Client: The target is accessory factor UbiK family protein, from Gammaproteobacteria: MDNDKFKKWSENFSAILPKSALEVKDDIQKNLRVLVKEAIQKMDLVEKSEVEALKAEINRLKSTLDEIRSKVEK

The starting binder is this minibinder: SEEARIARAVRASMSAGLKASKAGDHELTVKNLKAIVSLSRRMIKVTGSKEKKEMSIASIIMAKTVIAVNEAEIERERNN

Predicted complex (target, then binder):
């Protein structure tokens, strides 16, 4: 994956974050980078299991965001 | 081509999502991000390009993350 293309594309998603999430923006970006790399590595291992790996990564992401949402609600 | 059509639709949904976010319309923002998820899944199925598959996986993960944050904001606004 081209790092410049990924960086430019990912900045669009960071820009869509609501202002209430700006305080945790850097943490969100760091977690996303790790999750994307892990999902891509799992895709390279087995073609059919790439769907299952993506589902697993989405579920972990939902859990992380529930934690972040709890912190923002203060 | 179908890949080109999907790529154009993803860019259109990103542009509309950014505009909706700037306007504070979190529901429309989520709608456009969900379109990106769906289109990215289609790209994974039709493309033979490893780079396009990787970018599509990245788009799905990032879009779902931002959807969850916007949905939390919608919920907070409804409770007030």
């Amino acid at each position: 994956m081209d790092n410049d293309k990924f960086k430019k594309w990912s900045e669009n998603f960071s820009a869509i974050l609501p202002k209430s999430a700006l305080e945790v923006k850097d943490d969100i970006q760091k977690n996303l980078r790790v999750l994307v790399k892990e999902a891509i590595q799992k895709m390279d291992l087995v073609e059919k299991s790439e769907v299952e790996a993506l589902k697993a990564e989405i579920n972990r992401l939902k859990s992380t965001l529930d934690e972040i949402r709890s912190k923002v609600e203060k | 081509s179908e890949e080109a059509r999907i790529a154009r639709a993803v860019r259109a949904s990103m542009s509309a999502g950014l505009k909706a976010s700037k306007a504070g319309d979190h529901e429309l923002t989520v709608k456009n991000l969900k379109a990106i998820v769906s289109l990215s899944r289609r790209m994974i199925k039709v493309t033979g390009s490893k780079e396009k598959k990787e970018m599509s996986i990245a788009s799905i993960i990032m879009a779902k993350t931002v959807i969850a944050v916007n949905e939390a904001e919608i919920e907070r606004e409804r409770n007030n």

Consultant: The structures and effects on binding we discuss are all computed, so they are plausible estimates rather than measurements.

Client: What does a mutant with G17→A in the binder's first helix and T65→G in its third do?

Consultant: Predicted affinity rises, and it becomes the template, the design that further mutations build on. Position 17 still only grazes target I16, while glycine at 65 gives up most of threonine's contact with target L32. Binder H26 now meets target P18. Alanine may steady the helix, or glycine may let the chains settle closer, but their effects can't be separated.

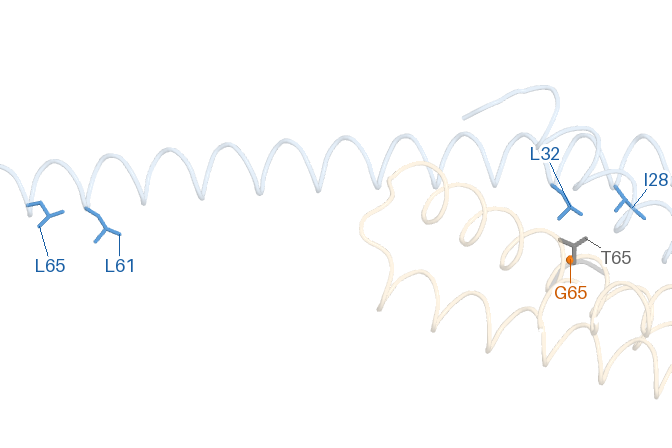
T65→G near target I28 and L32, with the old side chain gray, the new one orange and target residues blue. Dashes in these pictures mark polar contacts in a single prediction; the text counts only contacts that most of the models share.

Client: And T29→A in the second helix with E54→Q in the third?

Consultant: The modelled interface improves, so both join the template. Position 29 stays at the fringe of target I16. Glutamine at 54 keeps contact with target I40 and M43, loses the hydrogen bond to M1's backbone and removes a negative charge near D44. Binder A17 also settles against target I16. Charge relief is one possible reason, but neither mutation is isolated.

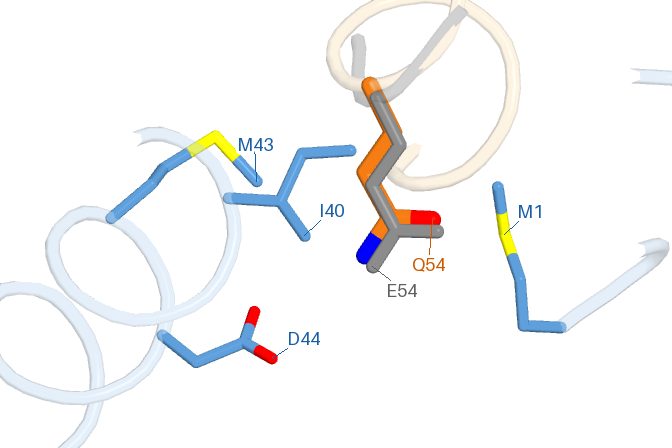
E54→Q beside target M1, I40, M43 and D44.

Client: What about L18→S with E73→N?

Consultant: This is a poorer predicted binder. In the first helix, leucine at 18 covers target N12, A15 and I16, whereas serine hardly reaches the latter two. Asparagine at 73, in the third helix, preserves the contact with target P18 and the hydrogen bond to S20, so the shortening at 18 is the likelier cause.

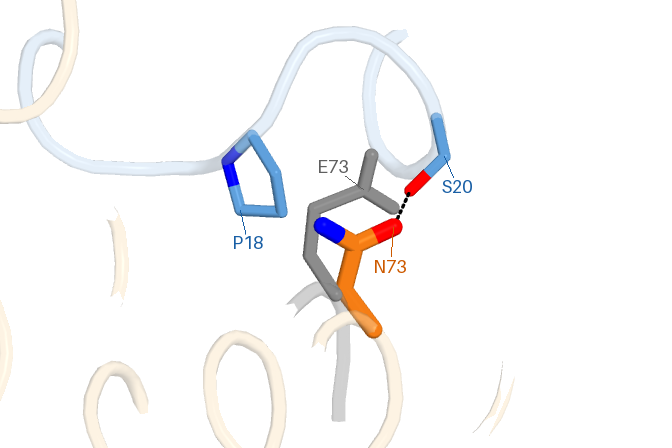
E73→N beside target P18 and S20.

Client: How does L18→M fare with Q54→M?

Consultant: Predicted affinity falls sharply. Methionine at 18 keeps target N12 and I16 but loses A15, and methionine at 54 adds target M1 to I40 and M43. Such modest shifts don't explain so large a drop.

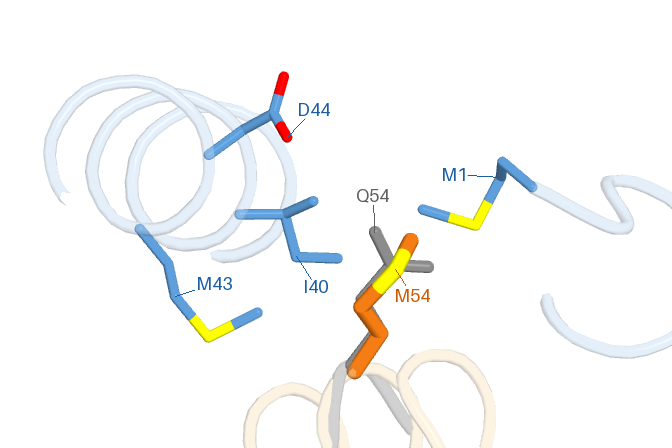
Q54→M among target M1, I40, M43 and D44.

Client: Suppose we take M62→A and V66→A, in the middle of the third helix.

Consultant: The pair is predicted to destabilize the complex severely, and the mutant can't be placed reliably on the target. Binder M62 lies against target S10, F13, L32 and V36, and V66 against F13, I16 and L17. Trimming both probably hollows out the hydrophobic center of the interface.

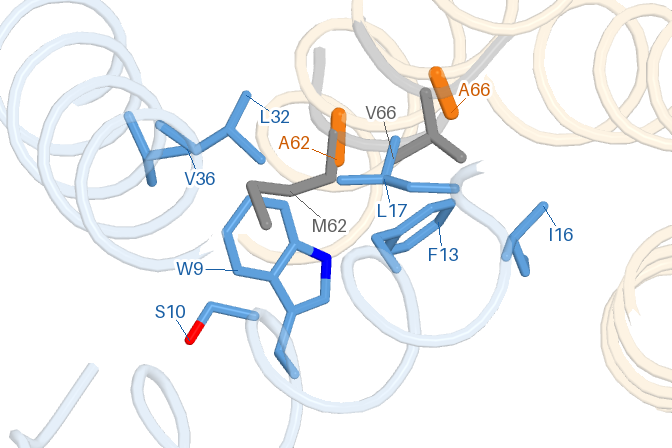
M62→A and V66→A facing target F13, I16, L17, L32 and V36.

Client: And I61→W with M62→Y?

Consultant: The modelled interface deteriorates. Tyrosine at 62 keeps methionine's partners and adds target F6 and R33. However, the fit of binder I61 against target L35 and V36 gives way to a tryptophan that only skims L32, V36 and A39. Two neighboring aromatics may be hard to accommodate.

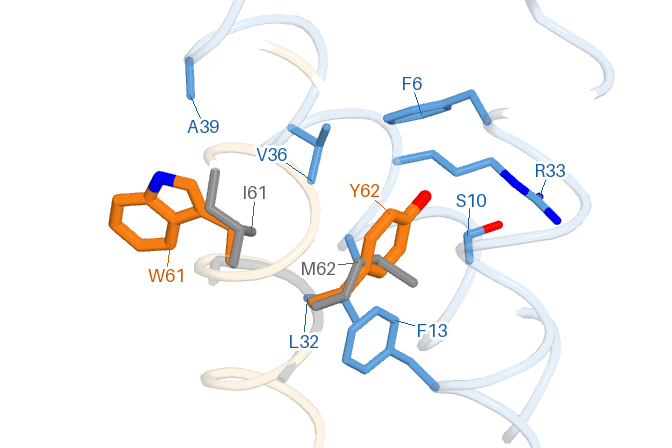
M62→Y and I61→W near target F6, F13, L32, R33, V36 and A39.

Client: What happens with A29→V and M62→N?

Consultant: They are expected to reduce affinity. Valine at 29 remains as distant a neighbor of target I16 as alanine. Asparagine at 62 retains target F13 but loses S10, L32 and V36, which suggests that a short polar side chain suits this oily pocket poorly.

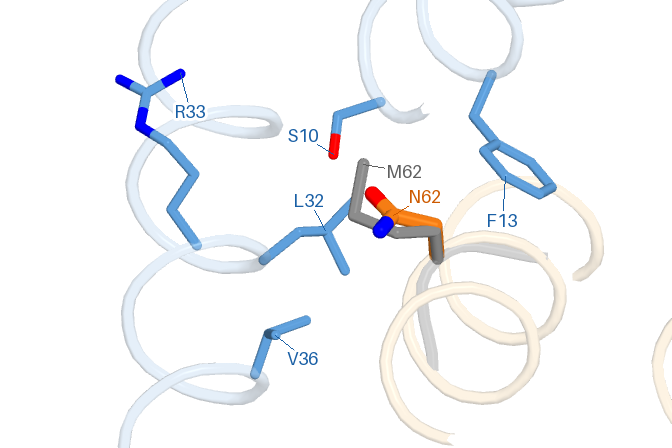
M62→N amid target S10, F13, L32, R33 and V36.

Client: How about A29→K with E73→Q?

Consultant: That mutant is a much poorer predicted binder. Glutamine at 73 keeps target P18 and S20. Lysine at 29 reaches target I16 and hydrogen-bonds to its backbone, but binder S21 loses its own bond to that backbone and binder A17 loses its contact with I16. The lysine may be displacing a better arrangement.

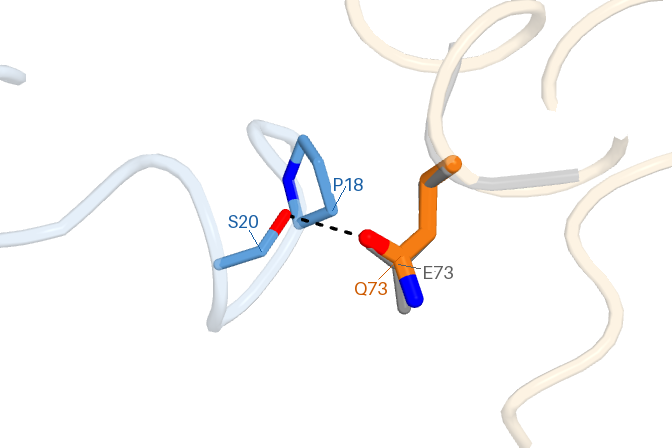
E73→Q next to target P18 and S20.

Client: What do K53→Q and E73→D do?

Consultant: Predicted affinity is essentially unchanged, and the template stays as it is. Binder K53, early in the third helix, only brushes target M43, so glutamine has little to lose by making no lasting contact. Aspartate at 73 keeps the charge, the contact with target P18 and the hydrogen bond to S20.

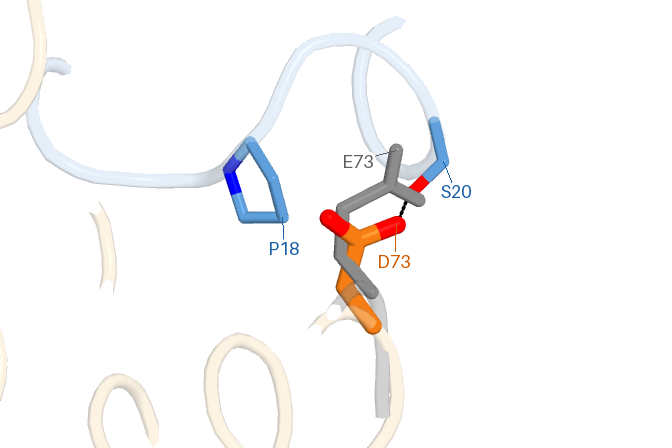
E73→D alongside target P18 and S20.

Client: And S21→I in the first helix with V69→W in the third?

Consultant: The modelled interface deteriorates badly, leaving no trustworthy binding position. Binder S21 hydrogen-bonds to the backbone of target I16, which an isoleucine side chain cannot do. Binder V69 nestles against target L17 and P18, where tryptophan may be too big. Either mutation could be responsible.

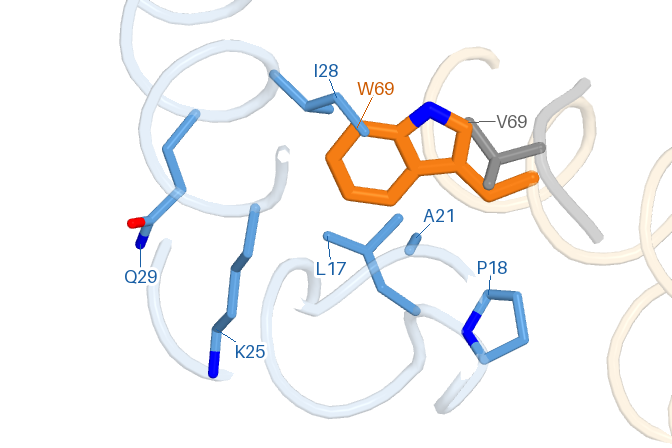
V69→W, with the mutant laid onto the template's pose, near target L17, P18, A21 and I28.

Client: What about L18→V with S21→E?

Consultant: Predicted affinity falls. Valine at 18 holds target A15 and I16 but no longer reaches N12. Glutamate at 21 touches target I16, L17 and P18, yet lacks serine's backbone hydrogen bond. That bond may be worth more than the broader contact, though valine could share the blame.

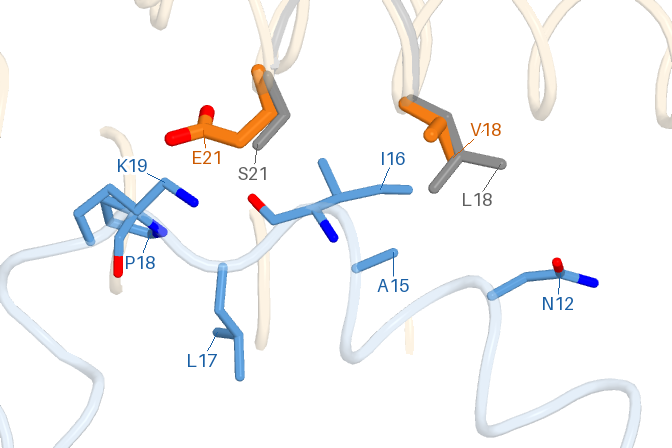
S21→E and L18→V near target N12, A15, I16, L17 and P18, with the old binder laid onto the new pose.

Client: How does A58→M behave with E73→R?

Consultant: They are expected to reduce affinity greatly. Binder A58, in the third helix, sits against target F6 and V36, and methionine extends on to W9, S10 and F13, possibly crowding a snug site. Arginine at 73 reverses the charge and loses the hydrogen bond to target S20, so both are suspects.

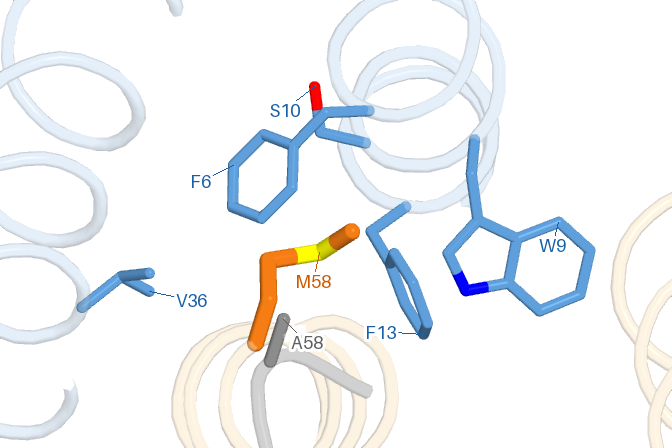
A58→M among target F6, W9, S10, F13 and V36.

Client: And Q54→Y with E73→D?

Consultant: This combination is predicted to destabilize the complex. Tyrosine at 54 keeps target I40 and gains a hydrogen bond to D44, but leaves M43. Aspartate at 73 again keeps its partners and seemed harmless alongside K53→Q, so the bulky ring is the likelier problem.

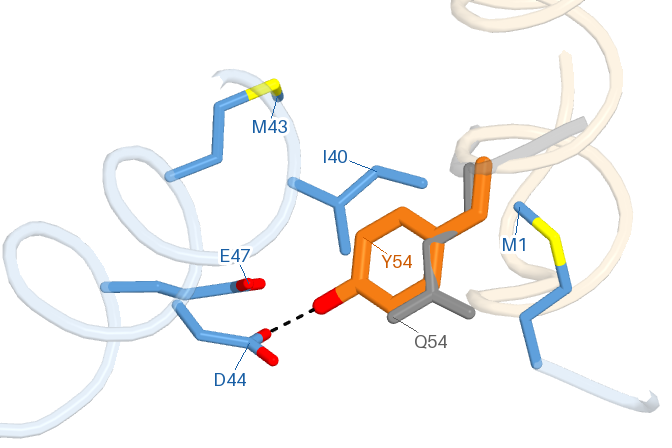
Q54→Y near target I40, M43, D44 and E47.

Client: What if A17→G and Q54→E restore two starting residues?

Consultant: The mutant is about as good a predicted binder, and the template is kept. Glycine at 17 loosens the contact with target I16. Glutamate at 54 brings negative charge back near target D44 but regains M1 and its backbone hydrogen bond, perhaps an even trade. This hints that the earlier gains owe more to T65→G and T29→A.

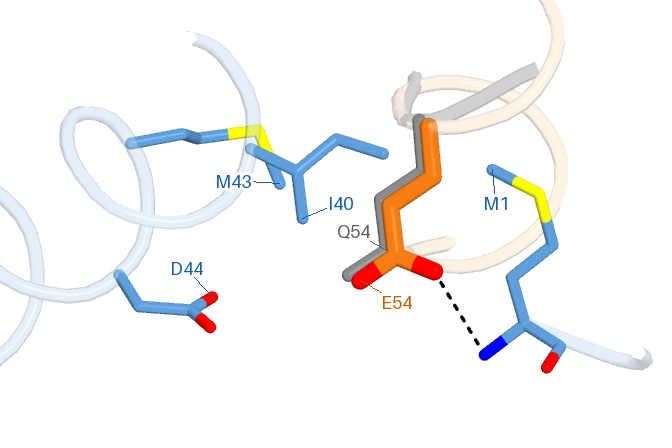
Q54→E beside target M1, I40, M43 and D44.

Client: What comes of L18→K with M62→L?

Consultant: They are expected to enhance affinity, and this mutant becomes the template. Lysine at 18 is long enough to cover target N12, A15 and I16, and adds a hydrogen bond to N12. Leucine at 62 keeps target S10, F13, L32 and V36 with a less flexible side chain. Binder I36 also gains target F13, and binder I57 gains target I40. Either mutation could drive the benefit.

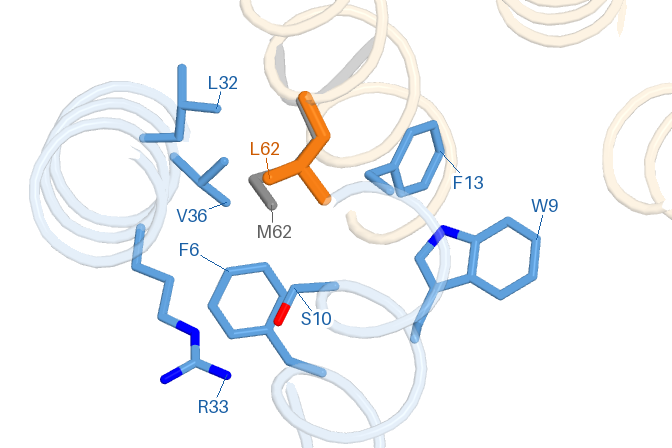
M62→L surrounded by target S10, F13, L32 and V36.

Client: On that template, what about Q54→E with G65→T?

Consultant: Predicted affinity falls steeply. Glutamate at 54 keeps the backbone hydrogen bond to target M1 that glutamine makes in this template, but loses M43 and sits near the like-charged D44. Threonine at 65 presses on target L32 again. Since Q54→E appeared tolerable before, threonine is more suspect, perhaps because it holds the helices apart.

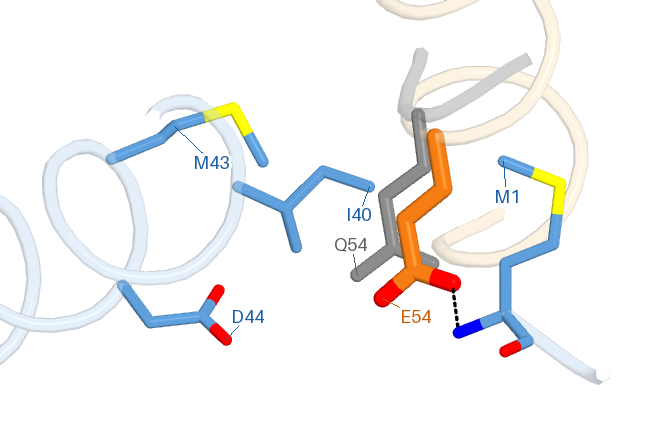
Q54→E near target M1, I40, M43 and D44.

Client: And Q54→W with V69→W?

Consultant: The result is a far poorer predicted binder. Tryptophan at 54 touches target V36, I40 and M43 but forfeits the bond to M1, and binder K50 loses its salt bridge to target D44. Tryptophan at 69 spreads beyond target L17 and P18 to A21, V24, I28, I68 and R69. That wider reach may reflect a distorted fit.

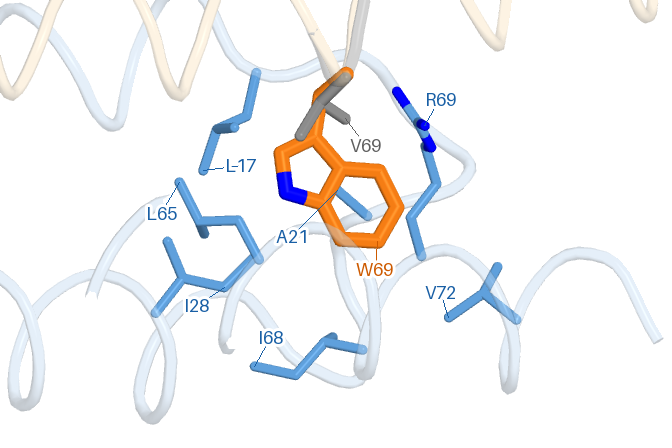
V69→W near target L17, A21, I28, I68 and R69, with the old binder laid onto the new pose.

Client: How do M14→K and V69→A turn out?

Consultant: They are predicted to destabilize the complex markedly. Binder M14, in the first helix, lies across target W9, N12 and F13. Lysine loses W9, as does nearby binder V10. Alanine at 69 keeps target P18 but falls short of L17. Both mutations remove hydrophobic contact, and both may contribute.

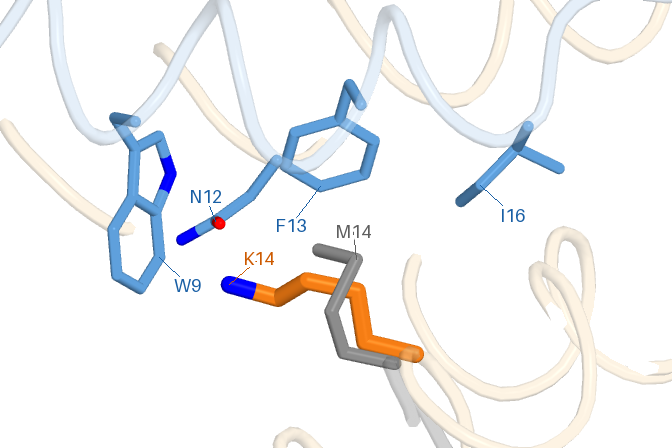
M14→K beside target W9, N12, F13 and I16.

Client: What about I36→F in the second helix with A58→V?

Consultant: The modelled interface deteriorates a great deal. Phenylalanine at 36 still meets target F13, while valine at 58 keeps target V36 but exchanges F6 for M1 and I40. Binder V10 and M14 lose target W9, and binder L33 loses target F13. The added bulk probably pushes these surfaces apart.

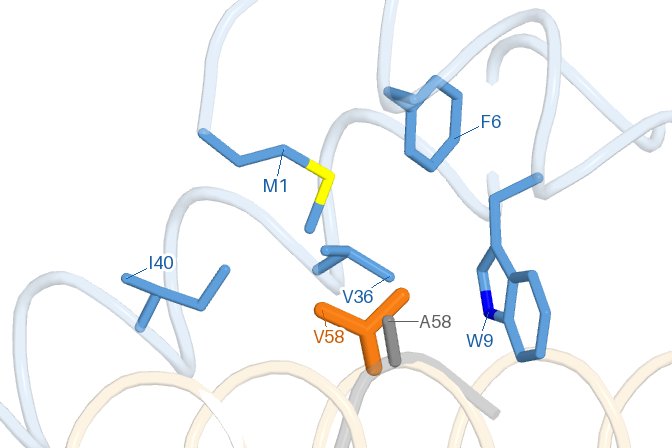
A58→V among target M1, F6, W9, V36 and I40.

Client: Which design is best overall?

Consultant: The template carrying G17→A, L18→K, T29→A, E54→Q, M62→L and T65→G, a far better predicted binder than the start: SEEARIARAVRASMSAAKKASKAGDHELAVKNLKAIVSLSRRMIKVTGSKEKKQMSIASIILAKGVIAVNEAEIERERNN

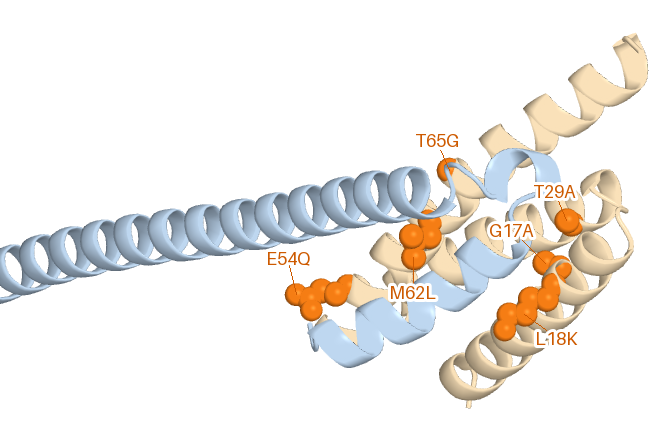
The whole final complex, with the target pale blue, the binder pale orange and side chains that differ from the start as orange spheres.

Client: So what does this target want from a binder?

Consultant: The predictions favor a close hydrophobic fit, carried mainly by the binder's third helix. Binder L62 and V66 cover the patch around target F13, I61 meets target L35 and V36, and V69 meets target L17 and P18. Medium-sized nonpolar side chains suit these positions, with alanine at 58 and glycine at 65. From the other helices, binder M14 covers target W9 and F13, L33 and I36 also meet F13, and a small residue is favored at 29.

Around that core, the predictions favor polar partners: lysine at 18 for target N12, serine at 21 for the backbone of target I16, glutamine at 54 for the backbone of target M1, and glutamate or aspartate at 73 for target S20. Binder K50 pairs with target D44 and E47, and binder E51 with target K5.

They disfavor hollowing out the core, enlarging 58 or 65, placing aromatics at 54 or 69, and giving up the hydrogen bond from 21. Because the mutations come in pairs, these preferences are inferences, but extra contact alone often fails to raise predicted affinity.